# Building a nanobody interface on a spore coat protein U domain

The most distinctive feature of this binding site is a lysine in a loop, set between a glutamine and a glycine. Its long side chain offers two things at once: a positive charge at the tip and a greasy stem that a flat or oily side chain can lie against. The target is a spore coat protein U domain-containing protein from unclassified *Endozoicomonas*, and the binder is a nanobody, a single antibody domain that contacts its target mainly through three loops, CDR1, CDR2 and CDR3.

None of the proteins described here was made or tested in a laboratory; the structures, like the effects on binding, are computed predictions.

Target sequence: MQLFALEDITFNTAATGDLKGSTPSCVDSNVERYEVSLDTANEFKLAAGSAPAADGIPYTLTYSQKGLTDLVWGAWGSGHLGPGVAAGDFSIDGPIGGKTCSPALDSKITVDIKEADYTGKATGSYSDTVTVVVSSK

Starting nanobody sequence: QVQLQESGGGLVQAGGSLRLSCKASGITISDSWMTWYRQAPGKERELVALITTSGSTNTVDSVKGRFTISRDNVQNTVYLEMNNLKPEDTAVYYCNADPLDEPDEYWGQGTQVTVSS

Predicted structure:
């Protein structure tokens, strides 16, 4: 089982309101159905350089396929799926084991950052790293 | 600027056929989930048919076997072929695009389909 097409998501700090960004993804697998887990290096917070993670900007991640219910991950206590929790019953879009993910992409990962969560944070470059794991069902 | 322009609607008698078109600009339809919706007066907008980036299609049971979604990636255009039309198919038909590399989705202005008895 192999995951393709993920790209970095970057935001312009001059924007206002809630921030959303997306990257396409694609799964090739020898089985039809799969689960997803999302985890991050800074526990679903964007961090500035060497600053402590507690001073970071919280965010959520959504994994989507058309026609299926979106699943949302966040920090523990957020009300969403917790870090690294495997969930979902997603389907590959195309032939099992022979799927070509270029150009056919079948899923989307969306970052959502609330305006209230970045307002008043210190000026700087904020980042995090997402780990995506796909596993057969 | 993303634009979706529907066309091909009109008045047709029951049992007739129409082919709707949705021409897209500002996005690539092969990188998007493309969907036809319809809305009858006083009703909520409902999904009719979708086509995925791989070209897989799905239609709702009420139109299965009568409506076919397809696309032409060169023309950047999605189609809805509607056969054996019934008065209950009367609605405004909307094209929807949901690009996989963006969080937003886009809507056309709609095209009226009227099926008379």
């Amino acid at each position: 089982m192999q995951l393709f097409a993920l790209e970095d998501i970057t935001f312009n700090t001059a924007a206002t309101g809630d921030l959303k960004g997306s990257t396409p993804s694609c799964v090739d697998s020898n089985v039809e159905r799969y689960e997803v887990s999302l985890d991050t290096a800074n526990e679903f917070k964007l961090a500035a350089g060497s600053a402590p993670a507690a001073d970071g900007i919280p965010y959520t991640l959504t994994y989507s396929q058309k026609g299926l219910t979106d699943l949302v991950w966040g920090a523990w206590g957020s009300g969403h799926l917790g870090p690294g929790v495997a969930a979902g019953d997603f389907s590959i879009d195309g032939p099992i084991g022979g799927k070509t993910c270029s150009p056919a992409l079948d899923s989307k990962i969306t970052v959502d950052i609330k305006e209230a969560d970045y307002t008043g944070k210190a000026t700087g470059s904020y980042s995090d790293t997402v780990t995506v794991v796909v596993s057969s069902k | 600027q993303v634009q979706l322009q529907e066309s091909g609607g009109g008045l047709v008698q029951a049992g007739g056929s129409l082919r709707l078109s949705c021409k897209a600009s500002g996005i690539t339809i092969s990188d998007s989930w493309m969907t036809w919706y319809r809305q009858a007066p006083g009703k909520e907008r409902e999904l009719v048919a979708l086509i995925t980036t791989s070209g897989s299609t799905n239609t709702v049971d009420s139109v299965k076997g009568r409506f076919t979604i397809s696309r032409d990636n060169v023309q950047n255009t999605v189609y809805l072929e509607m056969n054996n039309l019934k008065p209950e198919d009367t609605a405004v038909y909307y094209c929807n695009a949901d690009p996989l590399d963006e969080p937003d989705e886009y809507w056309g202005q709609g095209t009226q389909v009227t099926v008379s008895s």

Residues are numbered sequentially along each chain as shown, not by an antibody numbering scheme. The lysine is Lys66 of the target, with Gln65 and Gly67 beside it. Other charges lie around it: Lys20 and Lys108 are basic, while Asp93 and Asp106 are acidic. Pro24, Ala104 and Leu105 add less polar surface. The starting nanobody had no reliably modelled placement on the target, so its contacts could not be read. It served as the first reference, and each variant below was compared with the reference of its moment.

## Asp31→Ser + Thr53→Lys

With Asp31→Ser in CDR1 and Thr53→Lys in CDR2, predicted binding deteriorated versus the reference. The pair removed a negative charge from the binder and added a positive one. Neither the reference nor the variant had a dependable modelled pose, so no contact explains the loss, and the two mutations cannot be separated. The starting design remained the reference.

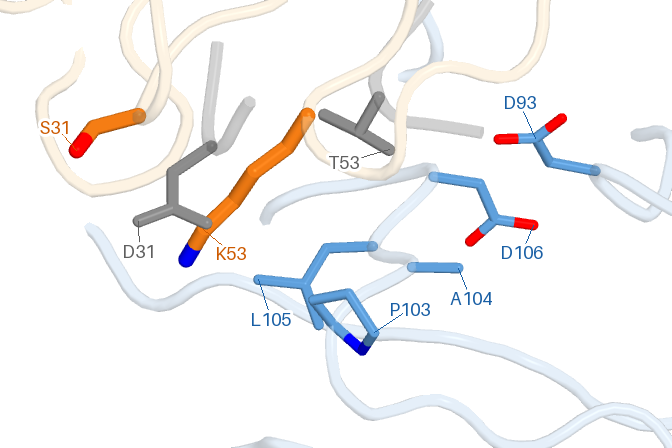
Close-up of Asp31→Ser + Thr53→Lys, with the old side chains in gray, the new ones in orange and target residues including Asp93, Leu105 and Asp106 in blue. Here and below, any dashes link polar atoms that lie close in one sampled model; only those that persist from model to model count as bonds in the text.

## Thr52→Arg

In the Thr52→Arg variant, the predicted interaction with the target was strengthened. Position 52 lies in CDR2. Threonine's contacts there were unknown, but the new arginine was modelled lying against the target's Asp93. A likely reason for the gain is charge: arginine is positive and aspartate negative, so the two suit each other as neighbors. This variant became the new reference.

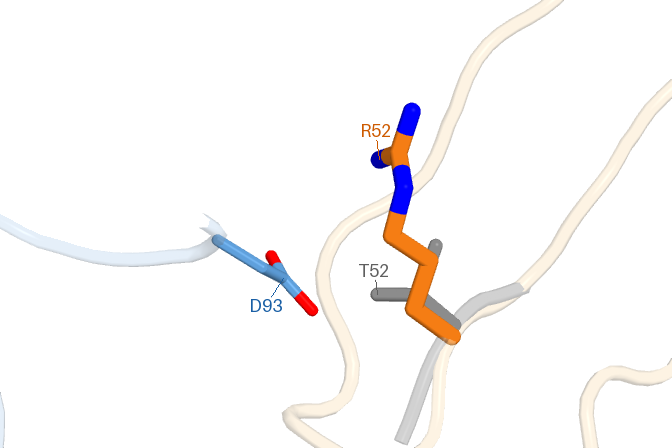
Close-up of Thr52→Arg, with the target's Asp93.

## Leu50→Tyr + Asp101→Ser

Relative to the reference, Leu50→Tyr in CDR2 together with Asp101→Ser in CDR3 seemed to favor complex formation strongly, a large predicted gain. Leu50 had rested on the target's Lys66; Tyr50 kept that contact and reached Gly67 as well. At position 101, both aspartate and serine made only slight contact with the target's Ser22 and Pro24.

The surroundings also shifted. Binder residues Asn96, Asp98 and Glu105 gave up polar or charged contacts with Lys66, while Thr35 gained a hydrogen bond to it and Arg52 came to lie against it. Tyrosine's larger aromatic surface may have helped, but the mutations arrived together and neither can be given the credit. The double variant became the reference.

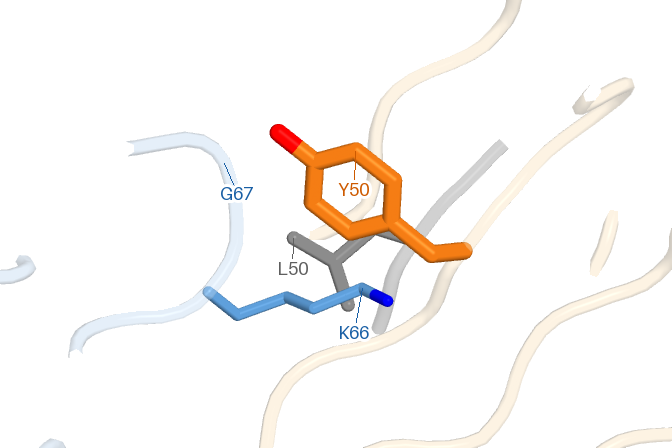
Close-up of Leu50→Tyr, with the target's Lys66 and Gly67.

## Tyr50→Glu + Ser56→Tyr

Introduced into the reference, Tyr50→Glu and Ser56→Tyr, both in CDR2, produced a large predicted loss in binding. Glu50 still lay against the target's Lys66 but no longer touched Gly67. Ser56 had made a hydrogen bond to Asp93, which Tyr56 replaced with a glancing contact. A glutamate near a lysine looks sensible on paper, yet no salt bridge appeared in the model. The loss of polar and aromatic contacts fits the result, though the share of each mutation is unknown. The reference stayed as it was.

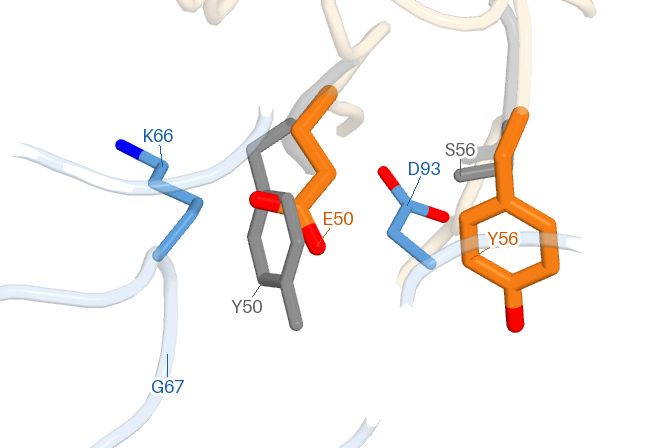
Close-up of Tyr50→Glu + Ser56→Tyr, with the target's Lys66, Gly67 and Asp93.

## Asp98→Tyr

With Asp98→Tyr, in CDR3, predicted binding deteriorated versus the reference. Asp98 had formed a salt bridge with the target's Lys108. Tyr98 still lay against that lysine, but it carries no negative charge to pair with it. The lost charge pairing probably accounts for the decline, which suggests that mere contact was a poor substitute here. The reference was kept.

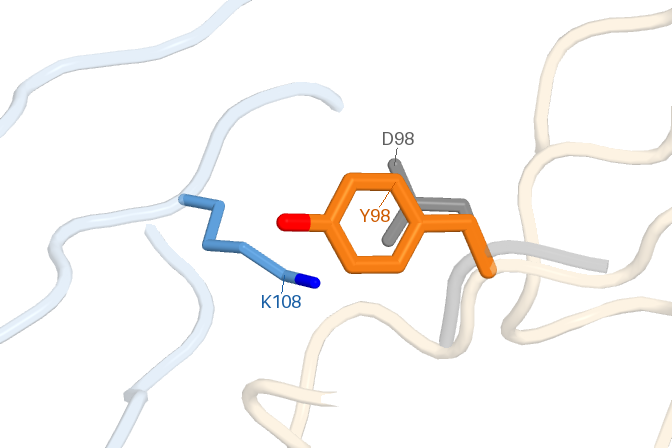
Close-up of Asp98→Tyr, with the target's Lys108.

## Trp33→Ile

In the Trp33→Ile variant, the predicted interaction with the target was greatly weakened. From CDR1, Trp33 had spread across the target's Ser64, Gln65, Lys66, Ser107 and Lys108; Ile33 touched only Lys66. Asp98 gained a salt bridge with Lys66, but Thr35 lost its hydrogen bond to that lysine, Arg52 lost its packing there, and the backbone of Pro99 lost its hydrogen bond to Lys108. Isoleucine is oily but much smaller than tryptophan, and probably could not cover the same surface. The reference did not change.

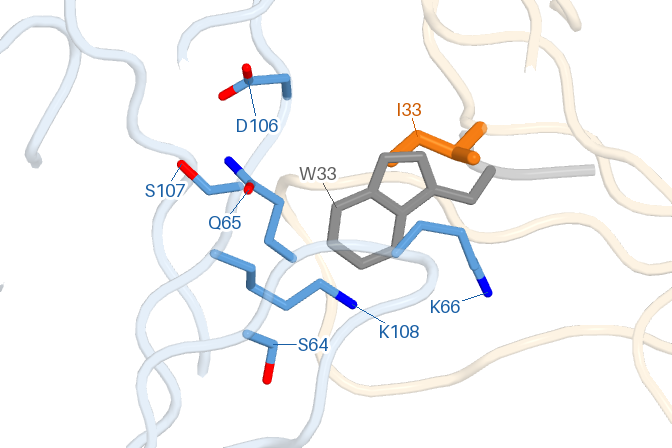
Close-up of Trp33→Ile, with target residues including Gln65, Lys66 and Lys108.

## Thr53→Val + Asn58→His

Relative to the reference, Thr53→Val and Asn58→His, both in CDR2, seemed to leave complex formation about unaffected in the prediction. Thr53's side chain had hydrogen-bonded to the backbone of the target's Leu105. Valine cannot make that bond, and it lay against Ala104 instead. Position 58 had no lasting target contact with either residue. Perhaps the new nonpolar contact offset the lost hydrogen bond, although the pairing leaves this open. The reference was retained.

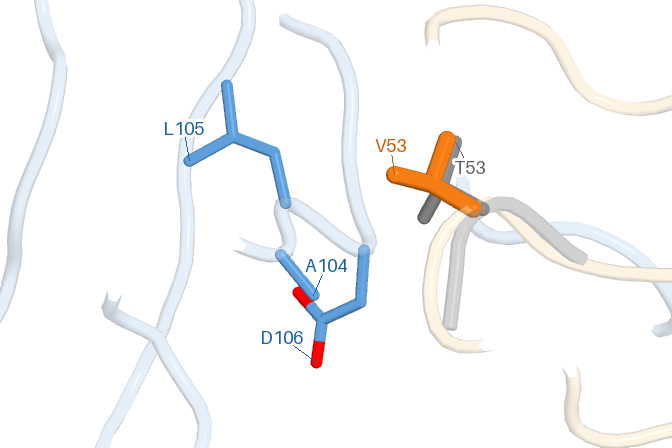
Close-up of Thr53→Val, with the target's Ala104, Leu105 and Asp106.

## Thr35→Trp

Introduced into the reference, Thr35→Trp, in CDR1, produced a large predicted loss in binding. Thr35 had made a hydrogen bond to the target's Lys66. With tryptophan there, the model gave no trustworthy placement of the binder, so the new contacts cannot be described. Tryptophan is far bulkier than threonine, and may simply have been too large for the space. The reference stood.

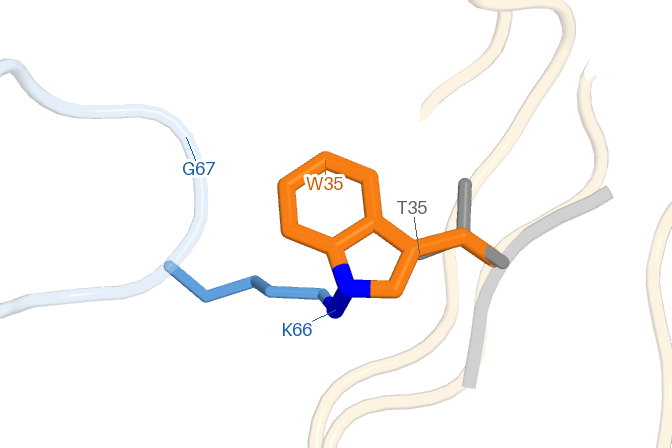
Close-up of Thr35→Trp, with the target's Lys66 and Gly67.

## Ser54→Lys

With Ser54→Lys, in CDR2, predicted binding improved over the reference. Ser54 had made a hydrogen bond to the target's Asp93. Lys54 lay against Asp93, Thr100, Ala104 and Asp106, hydrogen-bonded through its side chain to Thr100 and to the backbone of Ile92, and formed a salt bridge with Asp106. A long, positively charged side chain suits a patch containing two aspartates, which is the probable source of the gain. This variant became the reference.

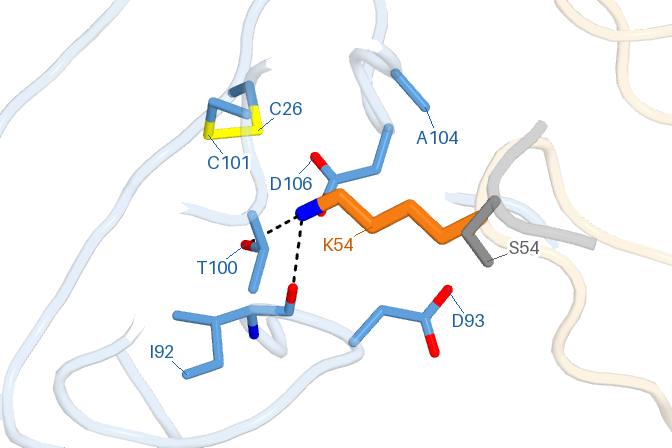
Close-up of Ser54→Lys, with target residues including Ile92, Asp93, Thr100 and Asp106.

## Glu102→Tyr

In the Glu102→Tyr variant, the predicted interaction with the target was preserved, at about the same strength. At this CDR3 position, the binder's backbone made a hydrogen bond to the target's Lys108 both before and after the mutation. Because that bond does not come from the side chain, exchanging an acidic residue for an aromatic one probably mattered little. The reference remained in place.

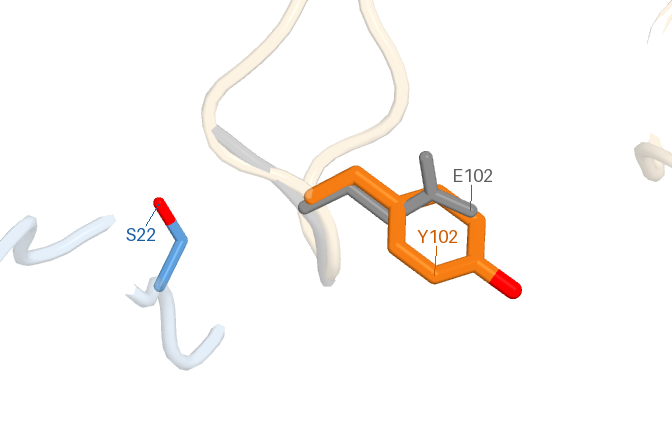
Close-up of Glu102→Tyr, with the target's Ser22.

## Ser56→Pro

Relative to the reference, Ser56→Pro, in CDR2, seemed to disfavor complex formation in the prediction. Ser56's hydrogen bond to the target's Asp93 gave way to simple packing by Pro56 on the same residue. Arg52 moved into contact with Asp93 and formed a salt bridge with it, but this was evidently not enough to compensate. Proline's side chain has no polar group with which to replace serine's bond, a plausible reason for the loss. The reference was unchanged.

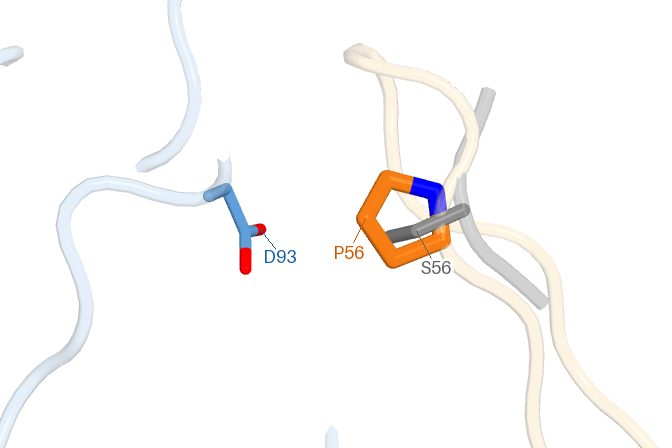
Close-up of Ser56→Pro, with the target's Asp93.

## Trp33→Pro

Introduced into the reference, Trp33→Pro, in CDR1, produced a large predicted loss in binding. Trp33's broad contact with Ser64, Gln65, Lys66, Ser107 and Lys108 of the target shrank to packing on Lys66 alone, the same remnant that isoleucine had left. Proline is small and not aromatic, so lost surface is again the likely explanation. The reference carried on unaltered.

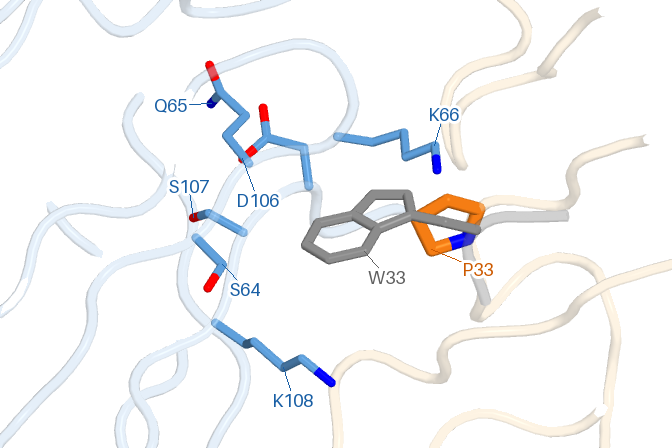
Close-up of Trp33→Pro, with target residues including Gln65, Lys66 and Lys108.

## Pro103→Ala

With Pro103→Ala, in CDR3, predicted binding held about steady versus the reference. Pro103 had lain against the target's Lys20 and Gly21. Ala103 kept both contacts, and its backbone added a hydrogen bond to Ser22. Both residues are small and nonpolar, which may be why the exchange was tolerated; the extra bond brought no clear predicted benefit. The reference was not replaced.

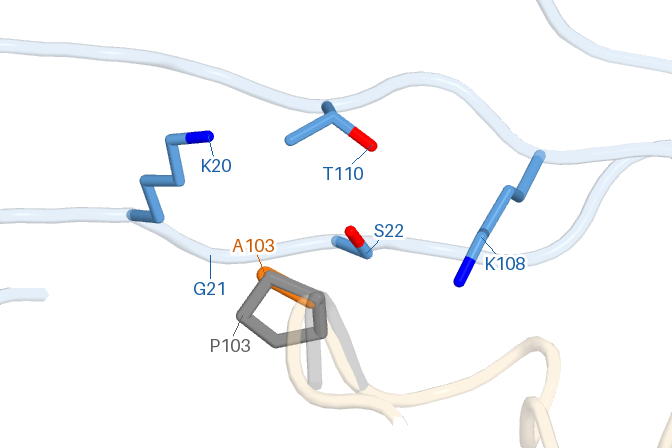
Close-up of Pro103→Ala, with target residues including Lys20, Gly21 and Ser22.

## Leu100→Ala

In the Leu100→Ala variant, the predicted interaction with the target was greatly weakened. From CDR3, Leu100 had packed on the target's Pro24, Leu105, Asp106 and Ser107. Ala100 made only light contact in that area. Nearby, Lys54 lost its salt bridge with Asp106 and Arg52 its hydrogen bond to the backbone of Lys66, while Trp33 gained contacts with Asp106. Alanine is nonpolar like leucine but much shorter, and probably left this surface poorly filled. The reference stayed.

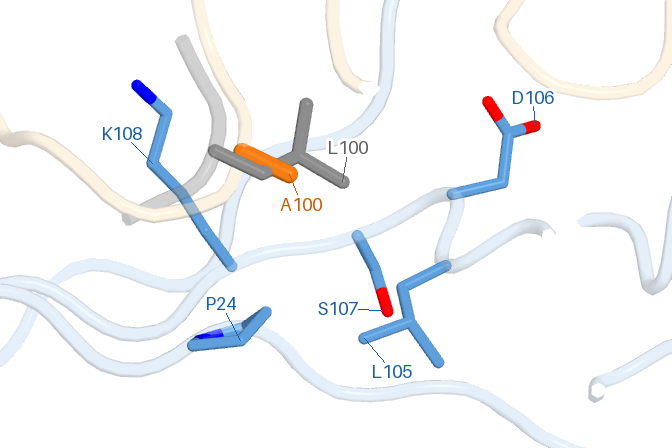
Close-up of Leu100→Ala, with target residues including Pro24, Leu105 and Asp106.

## Glu102→Asn

Relative to the reference, Glu102→Asn, in CDR3, seemed to leave predicted complex formation about unaffected. As with tyrosine at this position, the backbone hydrogen bond to the target's Lys108 persisted. Glutamate, tyrosine and asparagine differ in charge and size, so the side chain here appears to matter little. The reference was kept.

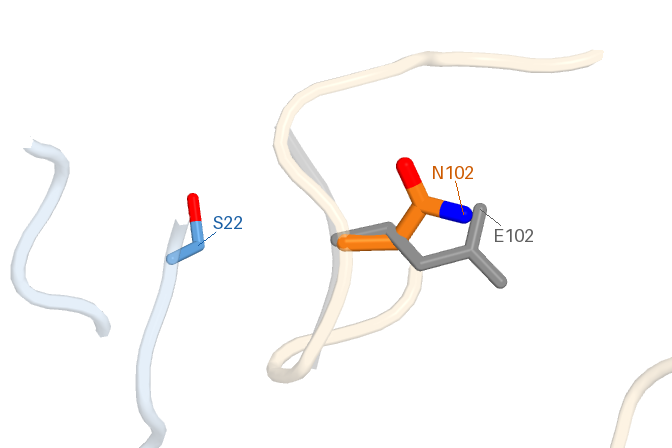
Close-up of Glu102→Asn, with the target's Ser22.

## The final design

The last reference was the overall best: the starting nanobody carrying Leu50→Tyr, Thr52→Arg, Ser54→Lys and Asp101→Ser. Its predicted binding was far better than the start's, and its modelled interface was a confident one.

Final nanobody sequence: QVQLQESGGGLVQAGGSLRLSCKASGITISDSWMTWYRQAPGKERELVAYIRTKGSTNTVDSVKGRFTISRDNVQNTVYLEMNNLKPEDTAVYYCNADPLSEPDEYWGQGTQVTVSS

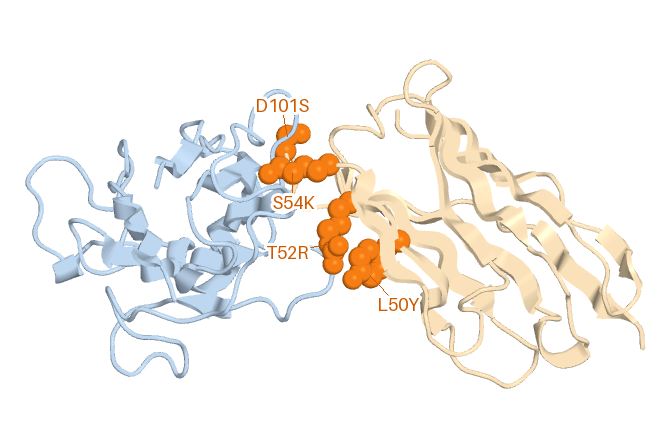
The whole final complex, with the target in pale blue, the binder in pale orange and the side chains that differ from the start as orange spheres.

## What this target wants from a binder

The predictions favor a broad aromatic side chain at binder position 33, where tryptophan covers Lys66 and its neighbors; smaller isoleucine and proline both fared far worse. Position 100 wants a sizeable nonpolar residue: leucine fills the surface around Pro24 and Leu105, and alanine does not. At position 35, threonine bonds to Lys66, and bulky tryptophan is best avoided.

Charge should be matched to the target's own. Lysine at position 54 suits Asp93 and Asp106, arginine at 52 was favored on its own, and aspartate at 98 pairs with Lys108 in a way tyrosine cannot. Serine at 56 is preferred for its hydrogen bond to Asp93. Proline there was worse, and tyrosine fell within a losing pair.

Other lessons are less certain. Tyrosine at 50 looks favorable and glutamate doubtful, but both were seen only alongside other mutations, as was serine at 101. At 53, threonine and valine seemed interchangeable, again in a paired change, while lysine was seen only in a pair before any reliable pose existed. Position 103 accepts proline or alanine, and position 102 tolerates varied side chains because its backbone makes the contact. These last two positions offer the most freedom for further change.